How does a nanobody grip a surface where greasy side chains sit among carboxylates? This site on a VOC family protein from Bacillota posed that problem, mixing leucine, methionine and proline with acidic loops. Every structure and binding verdict here came from computation, and none from experiment.

Target: MFLYELMLYVDEPRRVAEFWKKNFGFLENVTEEGGLFKIELRPHQLAETKIILFERAIIAELEPELDLATPSLLFAVPKGELDALYEKVKANGEVVNPPMTTPDGMRVFNFADPEGRYFAVREME

Starting nanobody: QVQLQESGGGLVAAGGSLRLSCAASGNIFGINTYGWYRQAPGKERELVASISSGGSTNYADSVKGRFTISRDNAKNTVYLAMASLKPEDTAVYYCAADESWLKGSNSPKHFGGVYWGQGTQVTVSS

Computed backbone of the complex, before any changes:
Amino acid sequence: MFLYELMLYVDEPRRVAEFWKKNFGFLENVTEEGGLFKIELRPHQLAETKIILFERAIIAELEPELDLATPSLLFAVPKGELDALYEKVKANGEVVNPPMTTPDGMRVFNFADPEGRYFAVREME
Amino acid sequence: QVQLQESGGGLVAAGGSLRLSCAASGNIFGINTYGWYRQAPGKERELVASISSGGSTNYADSVKGRFTISRDNAKNTVYLAMASLKPEDTAVYYCAADESWLKGSNSPKHFGGVYWGQGTQVTVSS
């Protein structure tokens, strides 16, 4: 299991991206879909963990109940390992939902830690 | 926020056809993929069809060749045309909208980054 995406909600995504690129040499990839864009930042080409920058004002409008002061975390496990992980978490903790396939084909479940923080785990392809 | 309203469910004889509609409203510009799910009594909700913003489609094996998903971007509406219906297709059908970019949200209302409609019942009589 590894941290796959760390999502930050920032006022000026391009300005923040330039900070990481200029000071730390991060690699940038910009994706735009449906009038939204996100900036993916990786420390190097082989890095599996990504920082994702979203524009705070847009996300606040889309998701008014989301806590934008804290990062969102998406974890990943290898293909074929999600169901076994779910059963382990269900036996020892609080699951929000069983594994589901999203409309774009990603297998995922959400869970809460003992203090009520929510996280997601996806299965890699 | 996104609201999804399904319609077009009902009772139909085996071999018959139905067309489900899902009208999307609210702040929908973050949605890149829509899906139709179904849930039979005592079973888990399963994805039956999906369509991306670019028009790419995917189908569950159990409905391939019988179901067609489509979308009308001008009306913000997604359709599921169901033909050659079988009693095994009896379920509550749910429209879903995927904010695949917001996985790992700290809100339980959007687990997996998916919004749900209220569902529409499809009953296929033998």

Numbering ran sequentially along each chain rather than following an antibody scheme. All mutations were in the binder.

The first step combined Asn27 to Tyr, Ser50 to Asn, Ser53 to Ala and Leu102 to Val, and predicted binding was greatly weakened. Asn27 in CDR1 and Ser50 in CDR2 had hydrogen-bonded to the target backbone at Glu61 and Pro103, respectively. Disturbing those bonds may have mattered, but the variant could not be placed reliably. The start remained the running best.

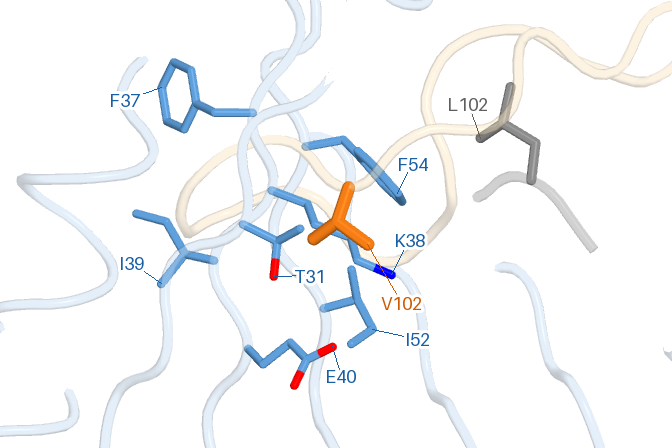
Leu102 to Val, overlaid on the earlier pose, with the old side chain gray, the new one orange and target residues including Phe37, Lys38 and Phe54 blue. In every panel, a dashed line is a polar contact in that particular model; a bond that most other predictions lack is treated as absent in the text.

Lys103 to Arg, in CDR3, left the nanobody a stronger predicted binder. Lysine had rested against target Leu74, Thr102 and Met106. Arginine kept the last two and added a salt bridge to target Asp104, which its broad guanidinium group probably reached more easily. Arg103 was carried forward in the new running best.

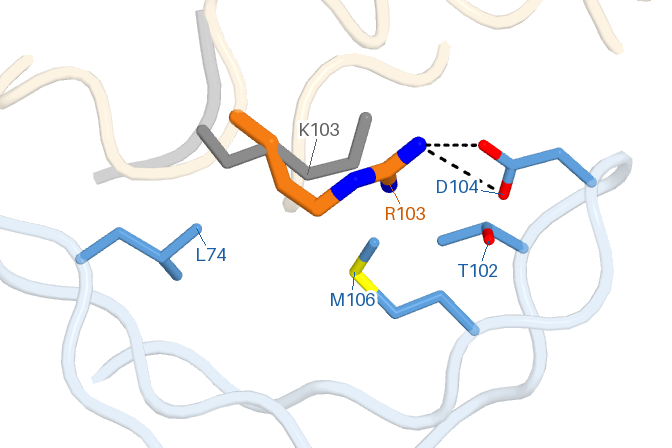
Lys103 to Arg beside target Leu74, Thr102, Asp104 and Met106.

Taken together, Leu102 to Trp, Gly104 to Met, Phe111 to Thr and Gly112 to Lys were expected to give much looser binding than the running best. Gly104 had grazed the target strand at Ser72 to Leu74, and the Gly112 backbone had bonded to target Asn110. No dependable pose emerged, perhaps because long side chains did not fit where the glycines had been.

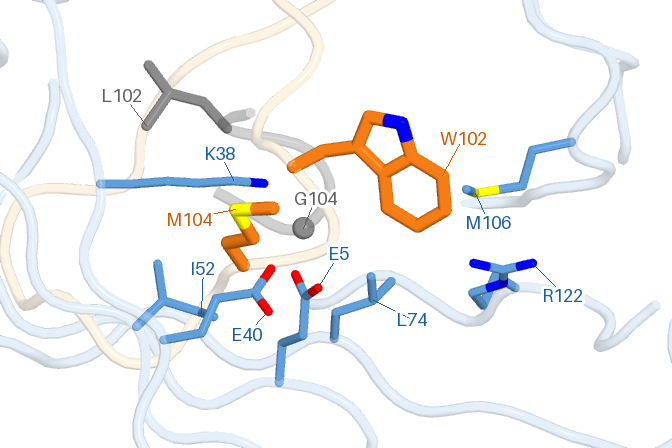
Gly104 to Met and Leu102 to Trp, overlaid on the earlier pose near target Lys38, Ile52 and Leu74.

Against the running best, Phe29 to Leu, Asp98 to Gln, Arg103 to Ser and Phe111 to Tyr were predicted to make a far poorer binder. The new contacts were unresolved. Serine could not replace the salt bridge to target Asp104, though that was only one possible cause.

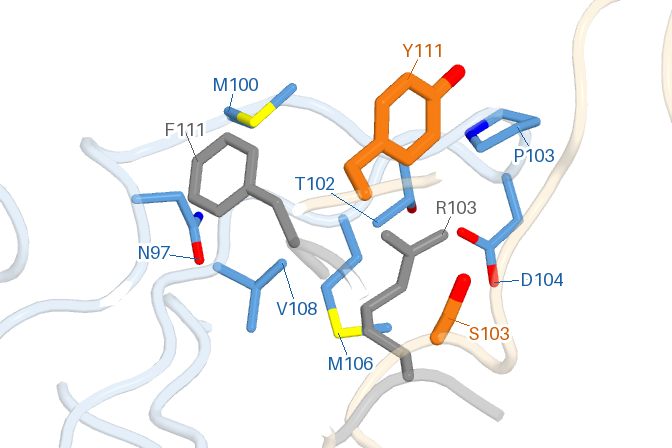
Arg103 to Ser and Phe111 to Tyr with target Asn97, Met100 and Asp104.

When introduced alone, Trp101 to Val impaired modelled binding. This CDR3 tryptophan had spread across target Thr31, Glu33, Leu36, Phe37, Lys38 and Phe54. Valine reached only Leu36 and Phe54, suggesting that a small hydrophobic group covered too little of the patch.

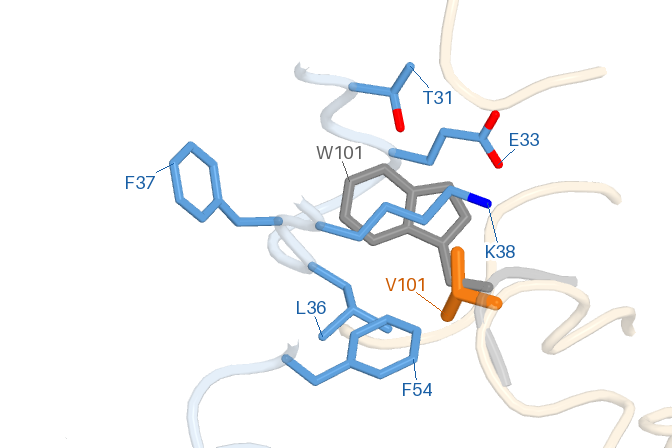
Trp101 to Val against target Leu36, Phe37, Lys38 and Phe54.

Applied to the running best, Ser107 to Lys was predicted to be detrimental. This CDR3 position traded contact with target Leu66 for a salt bridge to target Glu63, while binder Asn106 lost its backbone hydrogen bond to target Ser72. The charge pair apparently did not repay the disturbance to the loop.

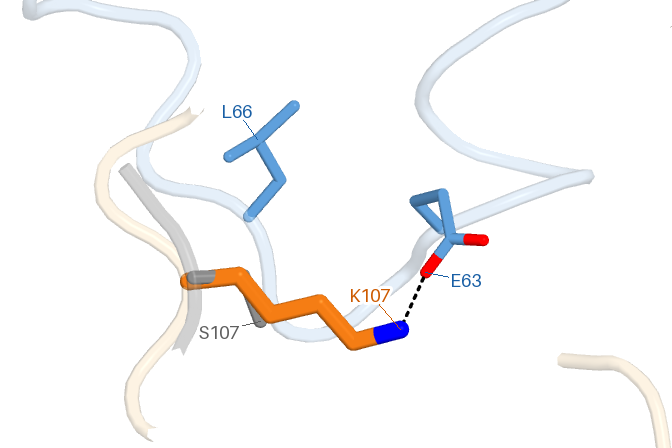
Ser107 to Lys near target Glu63 and Leu66.

The next step made Asp98 to Tyr, Pro108 to Lys, His110 to Asn and Phe111 to Gly, and computed binding weakened. Tyr98 lay along target Thr102 to Asp104, and positions 108 and 110 kept their partners. However, Gly111 gave up the ring's packing against target Asn97 and Met100, and binder Arg103 left target Thr102. Either loss could have contributed.

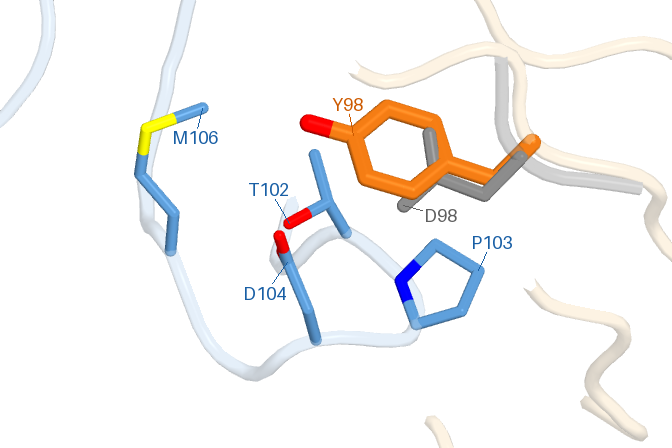
Asp98 to Tyr beside target Thr102, Pro103 and Asp104.

Gly30 to Leu, Ser105 to Pro, Pro108 to Asn and Phe111 to Gln left a much weaker predicted binder, with no trustworthy placement. Ser105 had touched target Leu66, and Pro108 target Tyr118. Relocating a proline may have reshaped CDR3, while glutamine offered target Met100 a polar group in place of a ring.

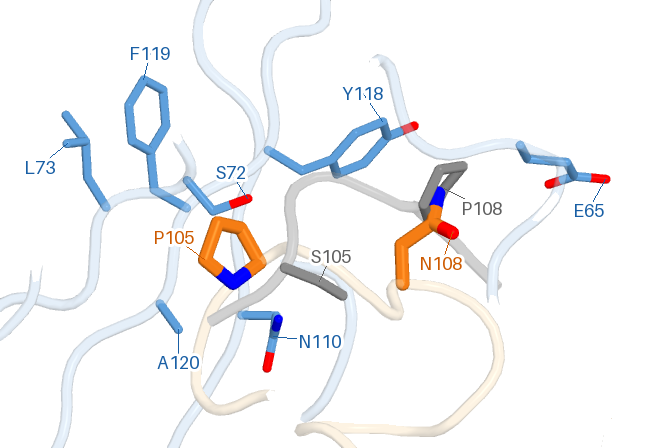
Ser105 to Pro and Pro108 to Asn near target Glu65, Ser72 and Tyr118.

The variant with Phe29 to Trp, Glu99 to Asp, Ser100 to Glu and Phe111 to Ser was expected to bind less tightly than the running best. Trp29 kept the old contacts and added target Gly35, and Asp99 stayed near target Glu63. Glu100 brought negative charge beside target Glu33 and Asp104, and Ser111 lost target Met100. Both repulsion and thinner packing were plausible costs.

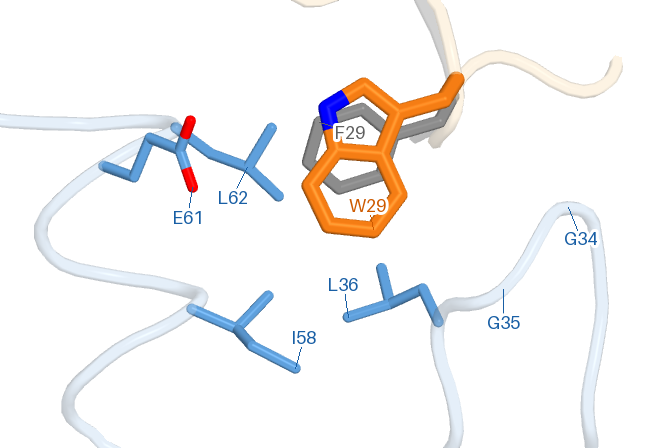
Phe29 to Trp among target Gly35, Leu36, Ile58 and Leu62.

Compared with the running best, Thr33 to Asn, Asp98 to Val, Arg103 to Phe and Asn106 to Ser gave a far poorer binder in prediction. The first three positions had all met the target segment from Thr102 to Met106. Phenylalanine could not pair with target Asp104 as arginine had, but an uncertain pose left the cause open.

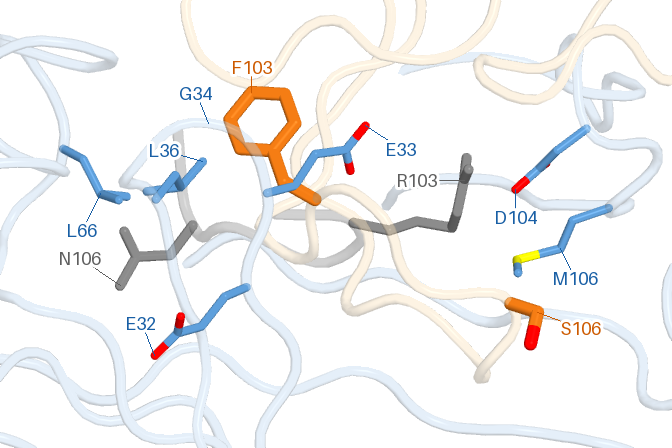
Arg103 to Phe and Asn106 to Ser, overlaid on the earlier pose near target Glu33, Leu66 and Asp104.

Introduced together, Thr33 to Ile, Trp101 to Leu, Phe111 to Gly and Val114 to Gly severely impaired predicted binding. Three CDR3 side chains shrank, including the valine that had leaned on target Thr102. Loss of buried surface was a reasonable guess, with no reliable complex to confirm it.

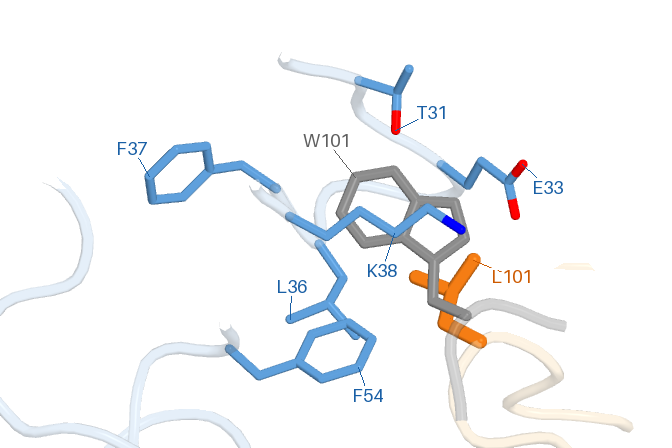
Trp101 to Leu with target Leu36, Phe37 and Phe54.

Applied singly, Val114 to Tyr was predicted to be highly detrimental. Valine had sat against target Thr102, whereas the tyrosine variant found no convincing pose. This end of CDR3 probably lacked room for a phenol ring.

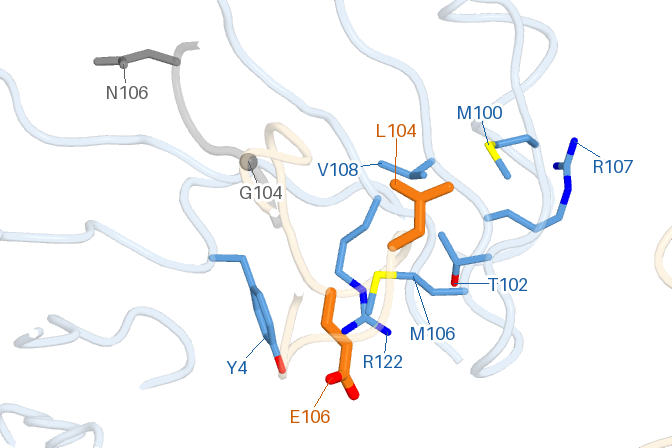
Asn106 to Glu and Gly104 to Leu belong to the step with Ser53 to Ala and His110 to Tyr, which came just before Val114 to Tyr, and are overlaid on the earlier pose near target Met100, Met106 and Val108.

With Ser53 to Ala, Gly104 to Leu, Asn106 to Glu and His110 to Tyr, the step made just before Val114 to Tyr, computed binding had weakened sharply. Ser53 and His110 had hydrogen-bonded to target Glu33 and Glu63, respectively. Disrupted bonds or crowding at binder position 104 might explain the result, though the new geometry was undetermined. Neither this variant nor Val114 to Tyr was carried forward.

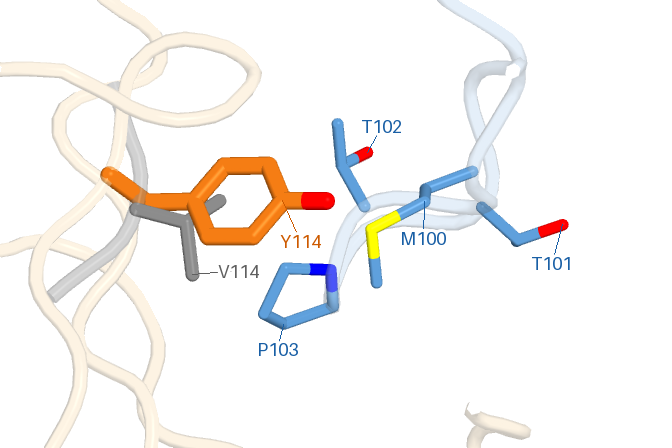
Val114 to Tyr beside target Met100, Thr101, Thr102 and Pro103.

Asp98 to Phe, Trp101 to Phe, Pro108 to Lys and Val114 to Gly left a far weaker modelled binder. Phe101 retained most of the tryptophan's partners, and Phe98 met target Met100 and Pro103. Yet Gly114 made no lasting contact, binder Tyr37 and Arg103 lost packing on target Pro103 and Thr102, and binder Asn106 lost its bond to target Ser72. The hold around target Thr102 seemed to have loosened.

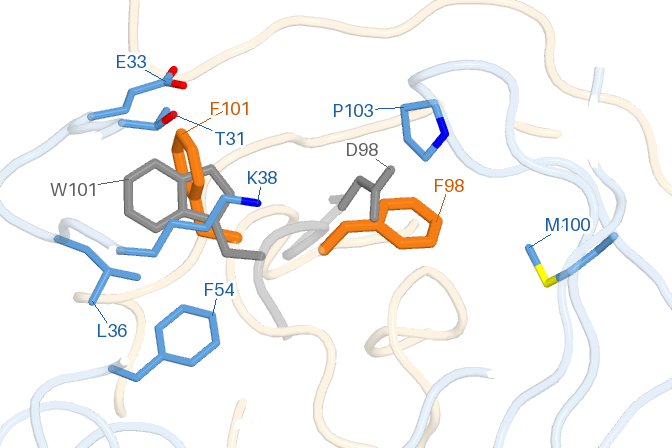
Trp101 to Phe and Asp98 to Phe with target Leu36, Phe54, Met100 and Pro103.

Taken together, Phe29 to Leu, Asp98 to Glu, Trp101 to Phe and Ser105 to Ala were predicted to give much tighter binding than the running best, and all were kept. Glu98, one methylene longer than aspartate, hydrogen-bonded to target Thr102 and the Asp104 backbone despite the nearby like charge. Phe101 held target Leu36 and Phe54 while shifting toward Ile59, Leu62, Glu63 and Leu66. Leu29 exchanged target Ile58 for Gly35, and Ala105 stayed on target Leu66.

Elsewhere, binder Gly30 and Thr33 gained hydrogen bonds to target Gly34 and Asp104, and binder Glu99 no longer sat near target Glu63, although binder Asn27 lost its hydrogen bond. No single mutation could take the credit, and Leu29 and Phe101 had each appeared in a losing combination.

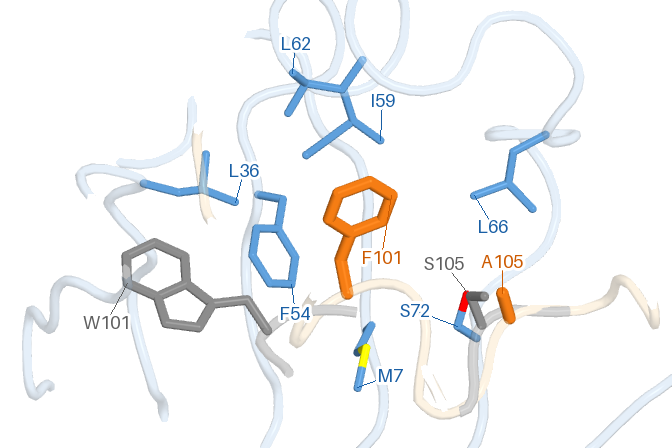
Trp101 to Phe and Ser105 to Ala among target Leu36, Phe54, Ile59, Leu62 and Leu66.

The best design overall carried Leu29, Glu98, Phe101, Arg103 and Ala105, and was predicted to bind far better than the start, with a confidently modelled interface.

Final nanobody: QVQLQESGGGLVAAGGSLRLSCAASGNILGINTYGWYRQAPGKERELVASISSGGSTNYADSVKGRFTISRDNAKNTVYLAMASLKPEDTAVYYCAAEESFLRGANSPKHFGGVYWGQGTQVTVSS

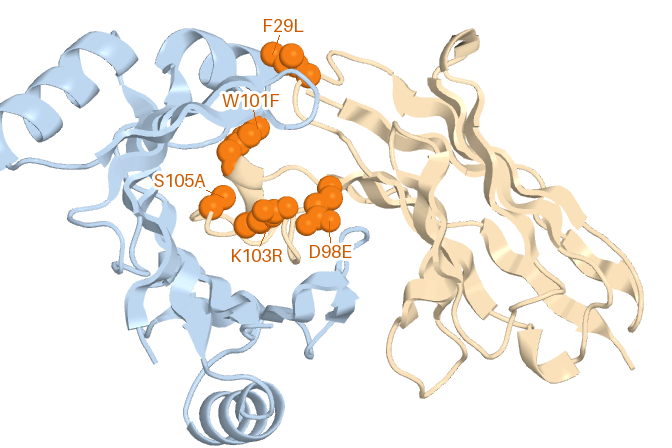
The final complex, with the target pale blue, the binder pale orange and side chains that differ from the start as orange spheres.

The predictions favored an interface carried mainly by CDR3. The clearest preference was arginine at binder position 103, which finally paired with target Glu33 and Asp104. They also favored an aromatic ring at 101 over target Leu36 and Phe54. With support only from combined mutations, they favored a hydrophobic residue at 29, glutamate at 98 reaching target Thr102, and phenylalanine at 111 against target Met100, where framework Tyr37 and Trp116 also packed.

They disfavored valine at 101, lysine at 107 and tyrosine in place of the compact Val114, and probably bulk at binder Gly104 or an acid at 100. Charge alone was a poor guide on this acidic surface, since a new salt bridge accompanied both a predicted gain and a predicted loss.